Sequence changes in an antibody against a GreA/GreB C-terminal domain

The surface that the binder covers is a largely nonpolar face of a small domain, built from strands and bordered by a loop that carries both acidic and nonpolar residues. The target is the transcription elongation factor GreA/GreB C-terminal domain-containing protein from Devosia, and the binder is an antibody Fv. Every structure here is modelled and every effect on binding is computed, so all of them stand as predictions, not measurements.

Target sequence: MITSARPLLSRRDHAILTGIATQGGLGSPAYFRQLLEKLQNALVLEVEAIEPELATLGSLVRYRVNGGRAREHLLCLSPQHTDRQQGLSIKSHRGLALLGMAEGQIFAAPASDPEHPEAVELEMVLFQPEADGALVRCDYDRLQRHGT

Starting design, heavy chain then light chain: VH: QVQLVQSGGEVKKPGASVKVSCKASGYDFTKLTLSWVRQAPGQGLEWMGWIVLRRGTTNYEQKFQGRVTMTTDTSTGTAYMELRSLTSDDTAVYYCARMVFFTIGGPIIAGMDVWGQGTTVTVSS VL: DIQLTQSPDSLAVSLGERATINCKSSQSLLIELSGKNNLAWYQQKPGQPPKLLIYWASTRASGVPDRFSGSGSGTDFTLTISSLQAEDVAVYYCQQNSILSQTFGGGTKVDIK

Structure prediction before any mutation:
Amino acid sequence: MITSARPLLSRRDHAILTGIATQGGLGSPAYFRQLLEKLQNALVLEVEAIEPELATLGSLVRYRVNGGRAREHLLCLSPQHTDRQQGLSIKSHRGLALLGMAEGQIFAAPASDPEHPEAVELEMVLFQPEADGALVRCDYDRLQRHGT
Amino acid sequence: QVQLVQSGGEVKKPGASVKVSCKASGYDFTKLTLSWVRQAPGQGLEWMGWIVLRRGTTNYEQKFQGRVTMTTDTSTGTAYMELRSLTSDDTAVYYCARMVFFTIGGPIIAGMDVWGQGTTVTVSS
Amino acid sequence: DIQLTQSPDSLAVSLGERATINCKSSQSLLIELSGKNNLAWYQQKPGQPPKLLIYWASTRASGVPDRFSGSGSGTDFTLTISSLQAEDVAVYYCQQNSILSQTFGGGTKVDIK
């Protein structure tokens, strides 16, 4: 069980979030504050240190909002390749909250009512791409060079 | 070399269940994610679901939810697929296959590069 | 759900000639962050399991001859066999392989004319 309050980000995910923060054209001010807070507090992990319980970009996660029904979504940059609507963008409040959470953690996310933020609980990581991957590893440096 | 060796063919009656095994060798069993794929006689390929062998977590194609159970036995390096309530429409060759993917720019599955030899299941009345 | 439509259903090509197989997806298969299309091609000979030929639309798998090439992006993809050989007689399948669900095309049977 990860007990730290700090988000744990892969080097890739940290770079992606940094890119979102520096490009301008952010969503709401609440999203920008949420993003900067996550970046300021994050511990950056090398791929070899990523445990199966950690939600990274591309993880299939089961989570609950305010103790409600279980939801299962793929954490993605944009949820445009599934007609089953199982993608959750990290450009949303809930997706950003889940990124870097470990199983059992609960983070607050901004909601439409600013006095009542949502409690987002990561119940399980059903598929963890860094830990559950086959033989071939990604090249984080190549991703940075393509910058898009 | 990674090899996937499947259990032998089976003949079943309608309403029965079948449990097909897939034994992995030549690779760390705990680092595999396997898909199960079937092929009815003279037909194309149909994906059934995957299982992460390290944790036993699964994702089933909607058509098979409620009828299929995929499990793992790490002590023997063997994965299993059980299909229940068989009908003649379930007559097929069942394959296990290793999923290969990269994490460059997100979760990109390359495909299934190692396949078991297939297990023929015949459902006849 | 993503639908994959292959064309033609069957194809007869003279030895040494080009064979072209098309696969159309009901939704874009382009993965925005990577710029890769999540489409694979398989060859299946009678009595054998499928064999991976191409992944990410255009990358040849290890050991696949240069005569096999993949192209296309988004929703429209093509497998080309530049000079058909006798051992290329098989059924060819395209596949999208999202972690959420995986879909195979209906297959294209390639024979020698």

Numbering runs sequentially along each chain. On the target, Leu60, Leu74 and Phe127 form a nonpolar patch on the strands, Glu103 lies beside it, and the loop from Pro129 to Arg137 runs along its edge. In the starting design, heavy-chain Trp50 covers Leu60 and Phe127, the side chain of heavy-chain Arg55 pairs with Glu103, and the third heavy-chain loop lies against the target's 129–137 loop. Light-chain Leu33, Ile99 and Leu100 cover the opposite side.

The first mutant carries the heavy-chain replacement R54M, in the second heavy-chain loop, where Arg54 rests against target Pro52. Our model estimates that R54M boosts binding, and the mutant becomes the working design. Met54 makes no steady contact of its own. Instead, neighbouring heavy-chain Arg55 now covers Pro52 and exchanges its salt bridge with Glu103 for one with target Asp132. Perhaps removing one of two adjacent positive charges leaves Arg55 freer to interact.

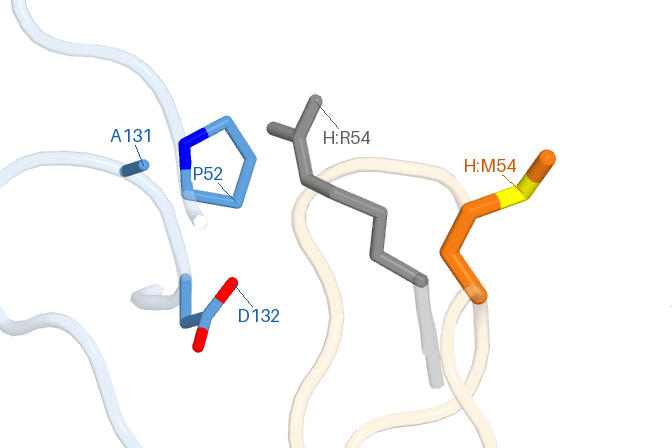
Close-up of heavy-chain R54M, with the old side chain in gray, the new one in orange and target residues Pro52, Ala131 and Asp132 in blue. Throughout, dashed lines are the polar contacts of just the one model drawn; some don't hold up in repeat predictions, and the text doesn't count them.

The next mutant combines heavy-chain L32A with light-chain L33H. Heavy-chain Leu32, in the first loop, makes only slight contact with target Asp132, while light-chain Leu33 sits against target Leu57 and Leu77. One would expect this double mutant to bind the target just as tightly as the working design, which is kept. Ala32 still grazes the loop at Asp132 and Ala134, and His33 lies against Ile16 and Leu57. The nonpolar contact given up at Leu77 is probably offset by the one gained at Ile16.

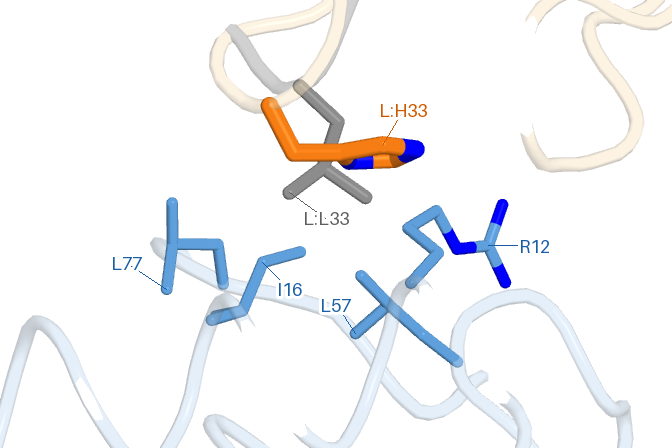
Close-up of light-chain L33H with target residues Arg12, Ile16, Leu57 and Leu77.

Heavy-chain L32R places a long, positively charged side chain at the same first-loop position, where Leu32 has its slight contact with Asp132. Upon L32R, the complex with the target is predicted to form far less readily, and the working design stands. The model settles on no reliable placement for this mutant, so its contacts cannot explain the result. The size and charge of arginine are plausible causes, since the small, uncharged alanine is tolerated here.

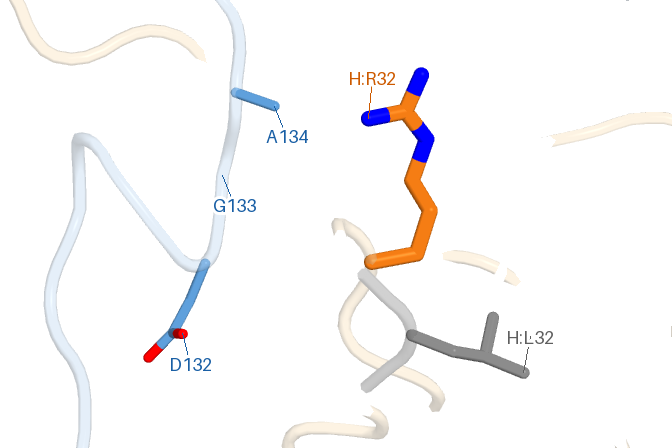
Close-up of heavy-chain L32R with target residues Asp132, Gly133 and Ala134.

Heavy-chain Y27L exchanges an aromatic residue for a smaller aliphatic one at the start of the first loop. In the working design, Tyr27 has no lasting contact with the target. Y27L, applied to this binder, is predicted to yield a binder equivalent to the working design, which is retained. Leu27 also lacks a steady contact, so the replacement probably has little to gain or lose.

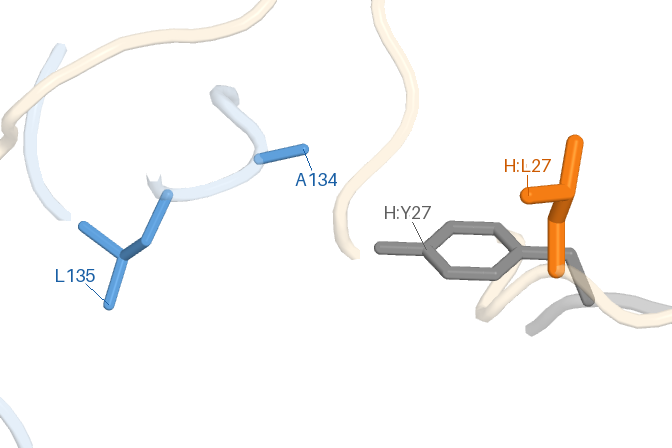
Close-up of heavy-chain Y27L with target residues Ala134 and Leu135.

A further mutant joins heavy-chain R55Q to light-chain L33D. Heavy-chain Arg55 covers Pro52, its side chain hydrogen-bonds to the backbone of target Val125 and Leu126, and it forms a salt bridge with Asp132. Light-chain Leu33 lies against Leu57 and Leu77. Our model estimates that the pair strongly diminishes binding, so the working design is unchanged. No dependable pose emerges, and the two effects cannot be separated. Glutamine cannot supply the positive charge of arginine, and aspartate brings a charge to a nonpolar contact; either could contribute.

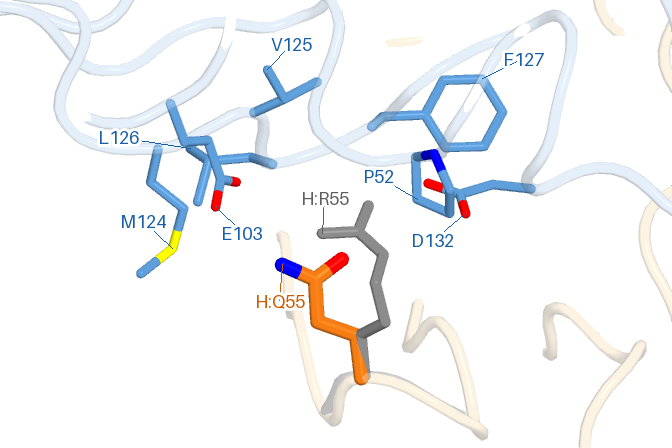
Close-up of heavy-chain R55Q, laid onto the earlier design's pose, with target residues Pro52, Glu103, Met124, Val125, Leu126, Phe127 and Asp132.

Heavy-chain I104Y lies in the third loop, where Ile104 rests on target Tyr140. One would expect the I104Y mutant to bind the target just as tightly as the working design, which stays in place. Tyr104 reaches Asp139 and Leu143 and forms a hydrogen bond with Arg142. These new contacts presumably do no more than replace the lost one with Tyr140.

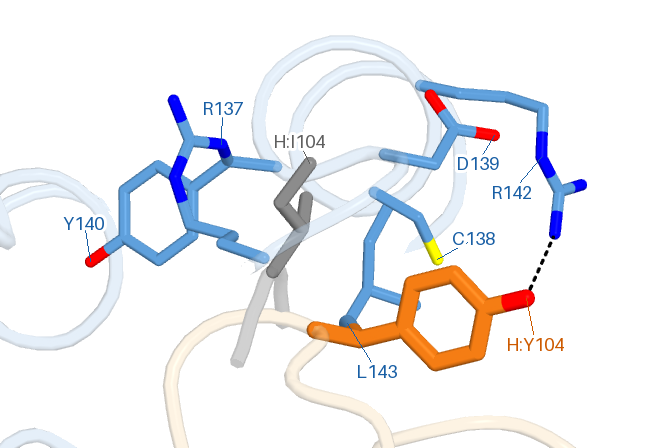
Close-up of heavy-chain I104Y with target residues Arg137, Cys138, Asp139, Tyr140, Arg142 and Leu143.

Three heavy-chain replacements come together in the next mutant: M54K, T103F and I104V. Met54 has no steady target contact, Thr103 touches Leu135, and Ile104 rests on Tyr140. Upon this triple replacement, the complex with the target is predicted to form more readily, and the mutant becomes the working design. Phe103 covers Val47 and Leu135, and its backbone pairs with that of Val136. Lys54 gains no steady contact, and Val104 only grazes Leu143 and Thr148. The larger aromatic surface at position 103 may help, but the three changes are not tested apart.

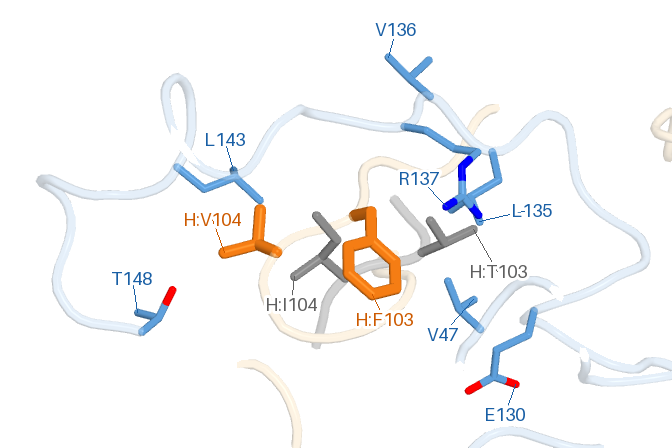
Close-up of heavy-chain T103F and I104V with target residues Val47, Glu130, Leu135, Val136, Arg137, Leu143 and Thr148.

Heavy-chain V100E introduces an acid into the third loop, where Val100 sits against target Val136. V100E, applied to this binder, is predicted to yield a far looser binder of the target, and the working design remains. Glu100 holds no steady contact. Heavy-chain Arg98 also leaves Ala134, and heavy-chain Phe101 loses its backbone hydrogen bonds with Ala134 and Val136. A negative charge is likely ill suited to this nonpolar contact.

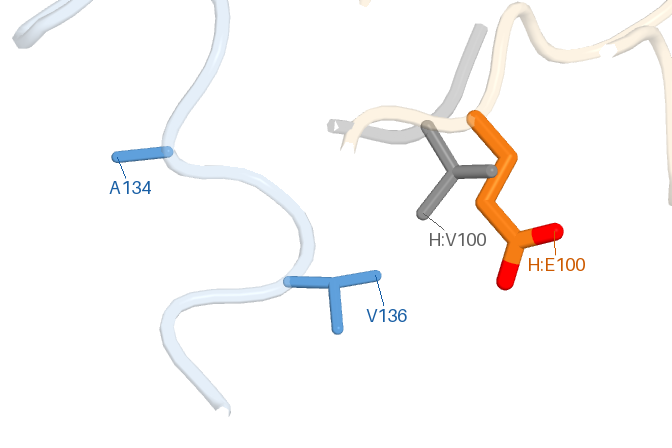
Close-up of heavy-chain V100E with target residues Ala134 and Val136.

Another triple mutant contains heavy-chain T30D and M99D with light-chain I99V. Thr30 and Met99 make only slight contacts, with Ala131 and Ala134 respectively, whereas light-chain Ile99 covers Leu60, Leu74 and Phe127. Our model estimates that the combination strongly diminishes binding, and it is not carried forward. Neither aspartate holds a steady contact, Val99 no longer reaches Leu60, and the whole pose shifts. The added acids may be unfavourable near the target's own Glu130 and Asp132, though no single replacement can be blamed.

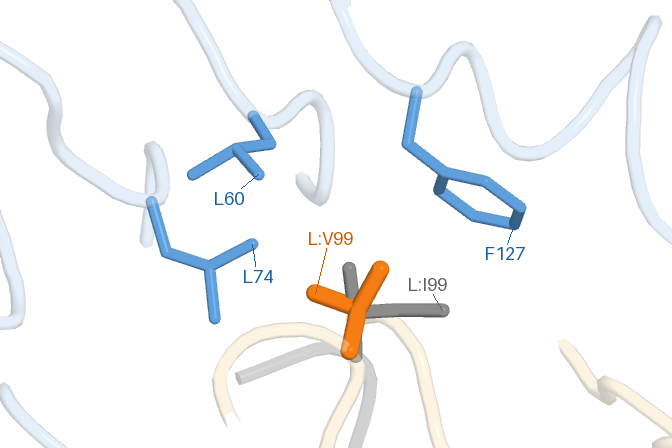
Close-up of light-chain I99V with target residues Leu60, Leu74 and Phe127.

Light-chain Q27T shortens a polar side chain in the first light-chain loop, where Gln27 lies against target His81. One would expect the Q27T mutant to bind the target just as tightly as the working design, which is kept. Thr27 leaves His81 and has only slight contact with Gln80. The contact with His81 therefore seems to contribute little.

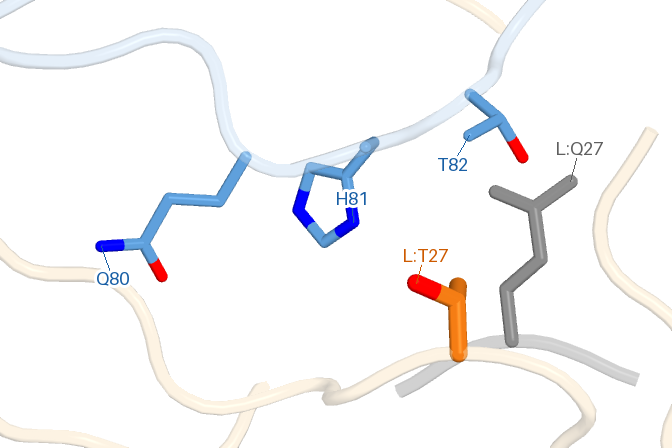
Close-up of light-chain Q27T with target residues Gln80, His81 and Thr82.

Heavy-chain V52F enlarges a residue in the second loop, where Val52 sits against Phe127 and Asp132. Upon V52F, the complex with the target is predicted to form far less readily, and the working design stands. No trustworthy pose is available to show why. Phenylalanine may simply be too large for the space that valine fills.

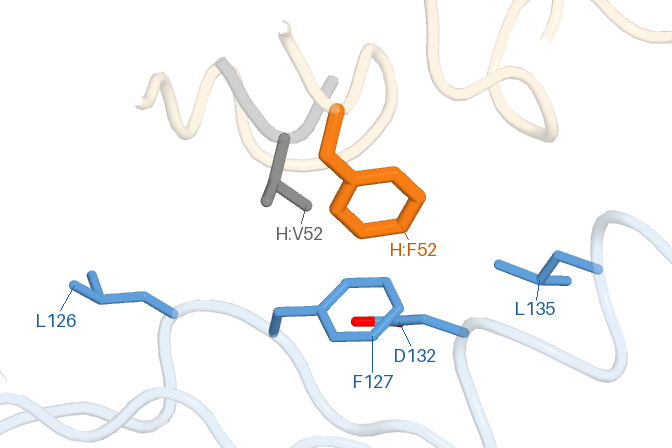
Close-up of heavy-chain V52F with target residues Leu126, Phe127, Asp132 and Leu135.

Heavy-chain L32R now returns in the current working design, where Leu32 has slight contacts with Asp132 and Ala134. L32R, applied to this binder, is predicted to yield a far looser binder of the target, and it is set aside. This time the pose can be read: Arg32 still grazes Asp132 and Ala134, and also Leu135, but Arg98 leaves Ala134 and Phe101 loses its backbone hydrogen bonds with Ala134 and Val136. The bulk of the charged side chain possibly disturbs the neighbouring third loop.

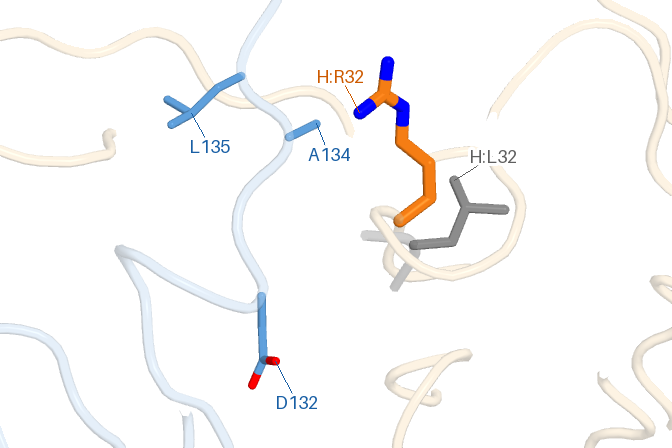
Close-up of heavy-chain L32R with target residues Asp132, Ala134 and Leu135.

The following mutant pairs heavy-chain M99G with light-chain S101F. Met99 lightly touches Ala134, and light-chain Ser101 has no steady contact. Our model estimates that the pair strongly diminishes binding, leaving the working design as it was. Gly99 touches nothing steadily, and Phe101 of the light chain only brushes Gln86. The pose shifts, and heavy-chain Thr33, Arg98 and Phe101 each lose a contact. Loss of the methionine side chain or addition of a bulky aromatic could be responsible; the data do not say which.

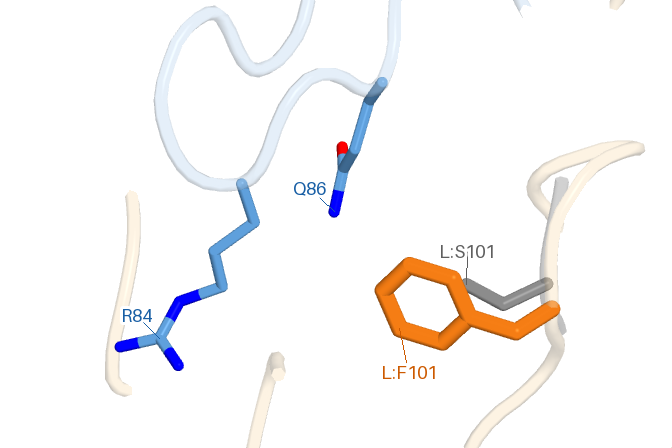
Close-up of light-chain S101F with target residues Arg84 and Gln86.

Heavy-chain V104P replaces a residue that only grazes Leu143 and Thr148. One would expect the V104P mutant to bind the target more weakly than the working design, which is retained. Pro104 sits more firmly against Leu143, and Phe103 reaches Tyr140, but heavy-chain Phe101 leaves Leu135 and light-chain Glu32 leaves Leu77. With gains and losses so mixed, the contacts do not clearly explain the result.

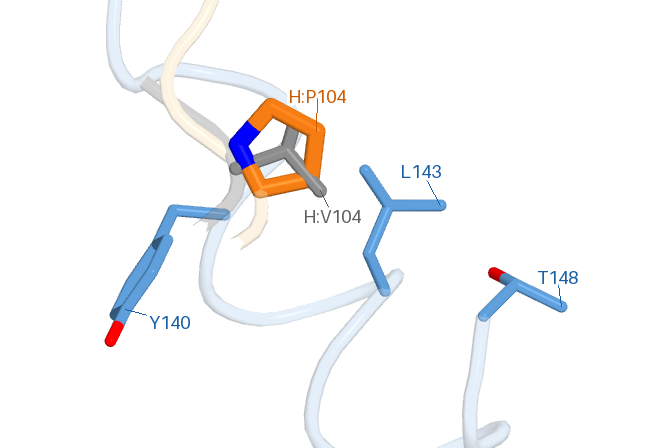
Close-up of heavy-chain V104P with target residues Tyr140, Leu143 and Thr148.

The next mutant brings together heavy-chain R55K and F101S. Arg55 covers Pro52, hydrogen-bonds through its side chain to the backbone of Val125, and pairs with Asp132. Phe101 lies against Phe127, Gly133 and Leu135, with backbone hydrogen bonds to Ala134 and Val136. Upon the double replacement, the complex with the target is predicted to form more readily, and this mutant becomes the working design. Lys55 keeps the positive charge, now paired with Glu103, and its side chain hydrogen-bonds to the backbone of Pro52 and Val125. The side chain of Ser101 hydrogen-bonds to the backbone of Gly133. Serine's polarity may suit the exposed backbone of this loop, but neither replacement can claim the gain alone.

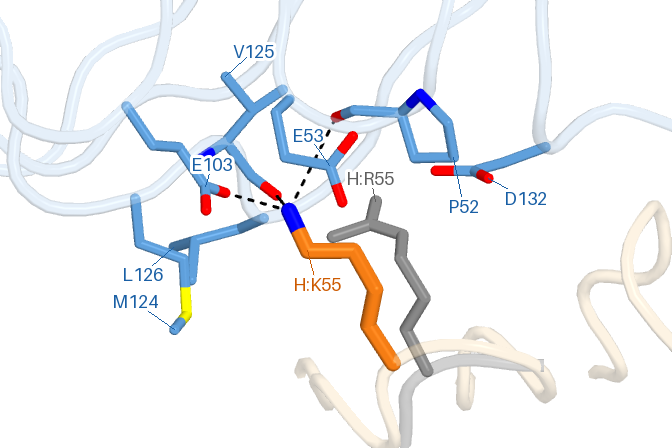
Close-up of heavy-chain R55K with target residues Pro52, Glu53, Glu103, Met124, Val125, Leu126 and Asp132.

Heavy-chain T30G, S101D and G105S form another triple mutant. Thr30 and Gly105 make slight contacts with Ala131 and Arg12, while Ser101 is hydrogen-bonded to Gly133 and Val136 and touches Leu135. The triple replacement, applied to this binder, is predicted to yield a far looser binder of the target, and the working design is unchanged. Asp101 keeps only slight contacts, Gly30 has no steady one, Ser105 still grazes Arg12, and the pose shifts. A negative charge near acidic Asp132 is a possible cause, but the changes are not separated.

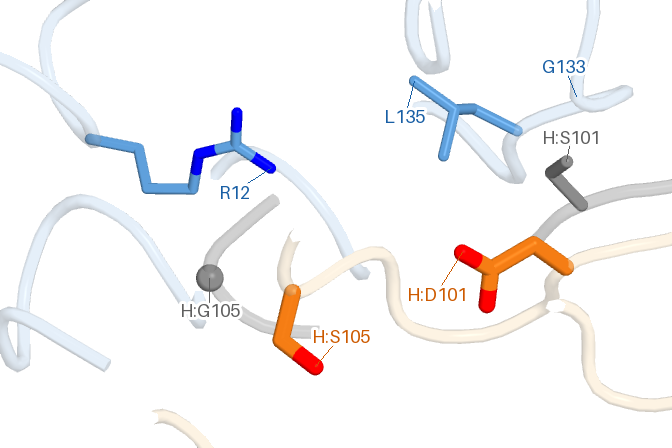
Close-up of heavy-chain S101D and G105S with target residues Arg12, Gly133 and Leu135.

The last mutant unites heavy-chain F102P and I109L with light-chain L30V. Phe102 sits against Val136, Ile109 against Phe127, and light-chain Leu30 touches nothing steadily. Our model estimates that the combination diminishes binding, and the working design is kept. Pro102 only grazes Val136, Leu109 loses Phe127, and Val30 remains without a steady contact. Reduced nonpolar contact is a likely reason, though its source cannot be assigned to one replacement.

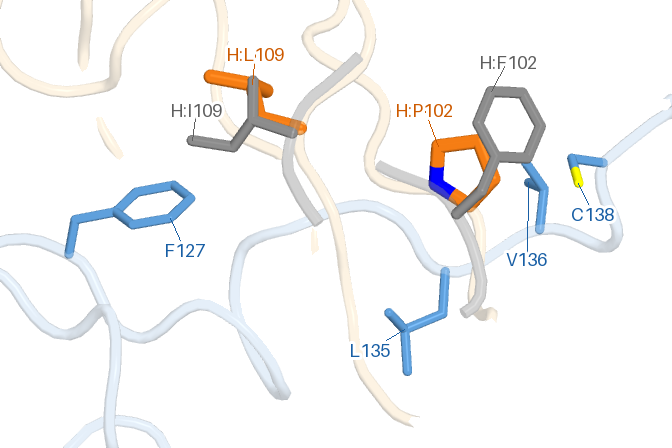
Close-up of heavy-chain F102P and I109L with target residues Phe127, Leu135, Val136 and Cys138.

The overall best is therefore the mutant that introduces R55K and F101S. Relative to the starting design it carries R54K, R55K, F101S, T103F and I104V, all in the heavy chain, and it is predicted to bind far better than that design.

Final design, heavy chain then light chain: VH: QVQLVQSGGEVKKPGASVKVSCKASGYDFTKLTLSWVRQAPGQGLEWMGWIVLKKGTTNYEQKFQGRVTMTTDTSTGTAYMELRSLTSDDTAVYYCARMVSFFVGGPIIAGMDVWGQGTTVTVSS VL: DIQLTQSPDSLAVSLGERATINCKSSQSLLIELSGKNNLAWYQQKPGQPPKLLIYWASTRASGVPDRFSGSGSGTDFTLTISSLQAEDVAVYYCQQNSILSQTFGGGTKVDIK

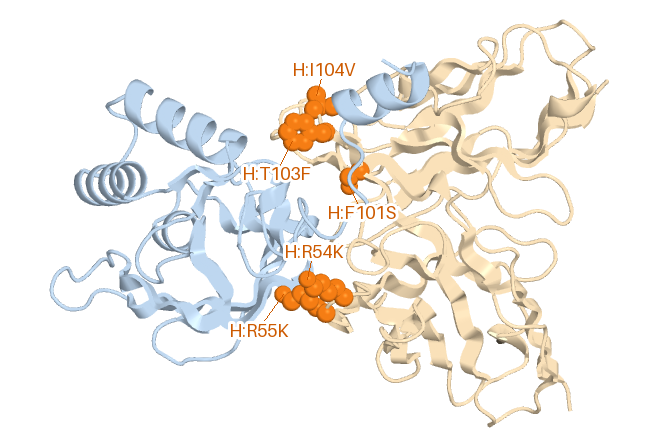
The whole final complex, with the target in pale blue, the binder in pale orange and the side chains that differ from the start as orange spheres.

Taken together, the predictions favor a binder that covers the target's nonpolar strands and follows the backbone of its 129–137 loop. In the final model, heavy-chain Trp50 and light-chain Ile99 and Leu100 supply nonpolar cover, while heavy-chain Thr33 and Thr57 hydrogen-bond to the target's backbone; none of these is tested by a replacement of its own. Heavy-chain position 55 appears to want a positive charge near Glu103 and Asp132: lysine and arginine both serve, whereas glutamine appears only in a poor double mutant. Position 52 favors compact valine over phenylalanine. Position 32 accepts leucine, and alanine in a neutral pair, but not arginine in either background tested.

In the third heavy-chain loop, position 100 favors nonpolar valine over glutamate. Phenylalanine at 103 and serine at 101 both belong to improved combinations, so their separate value remains uncertain, as does the harm from aspartate at 101. Phenylalanine at 102 and methionine at 99 also look worth keeping, with the same reservation. Position 104 tolerates isoleucine or tyrosine, and valine within an improved combination, but proline is disfavored. Heavy-chain position 27 and light-chain position 27 offer more freedom. The clearest things to avoid are an acid at heavy-chain position 100, arginine at 32 and excess bulk at 52.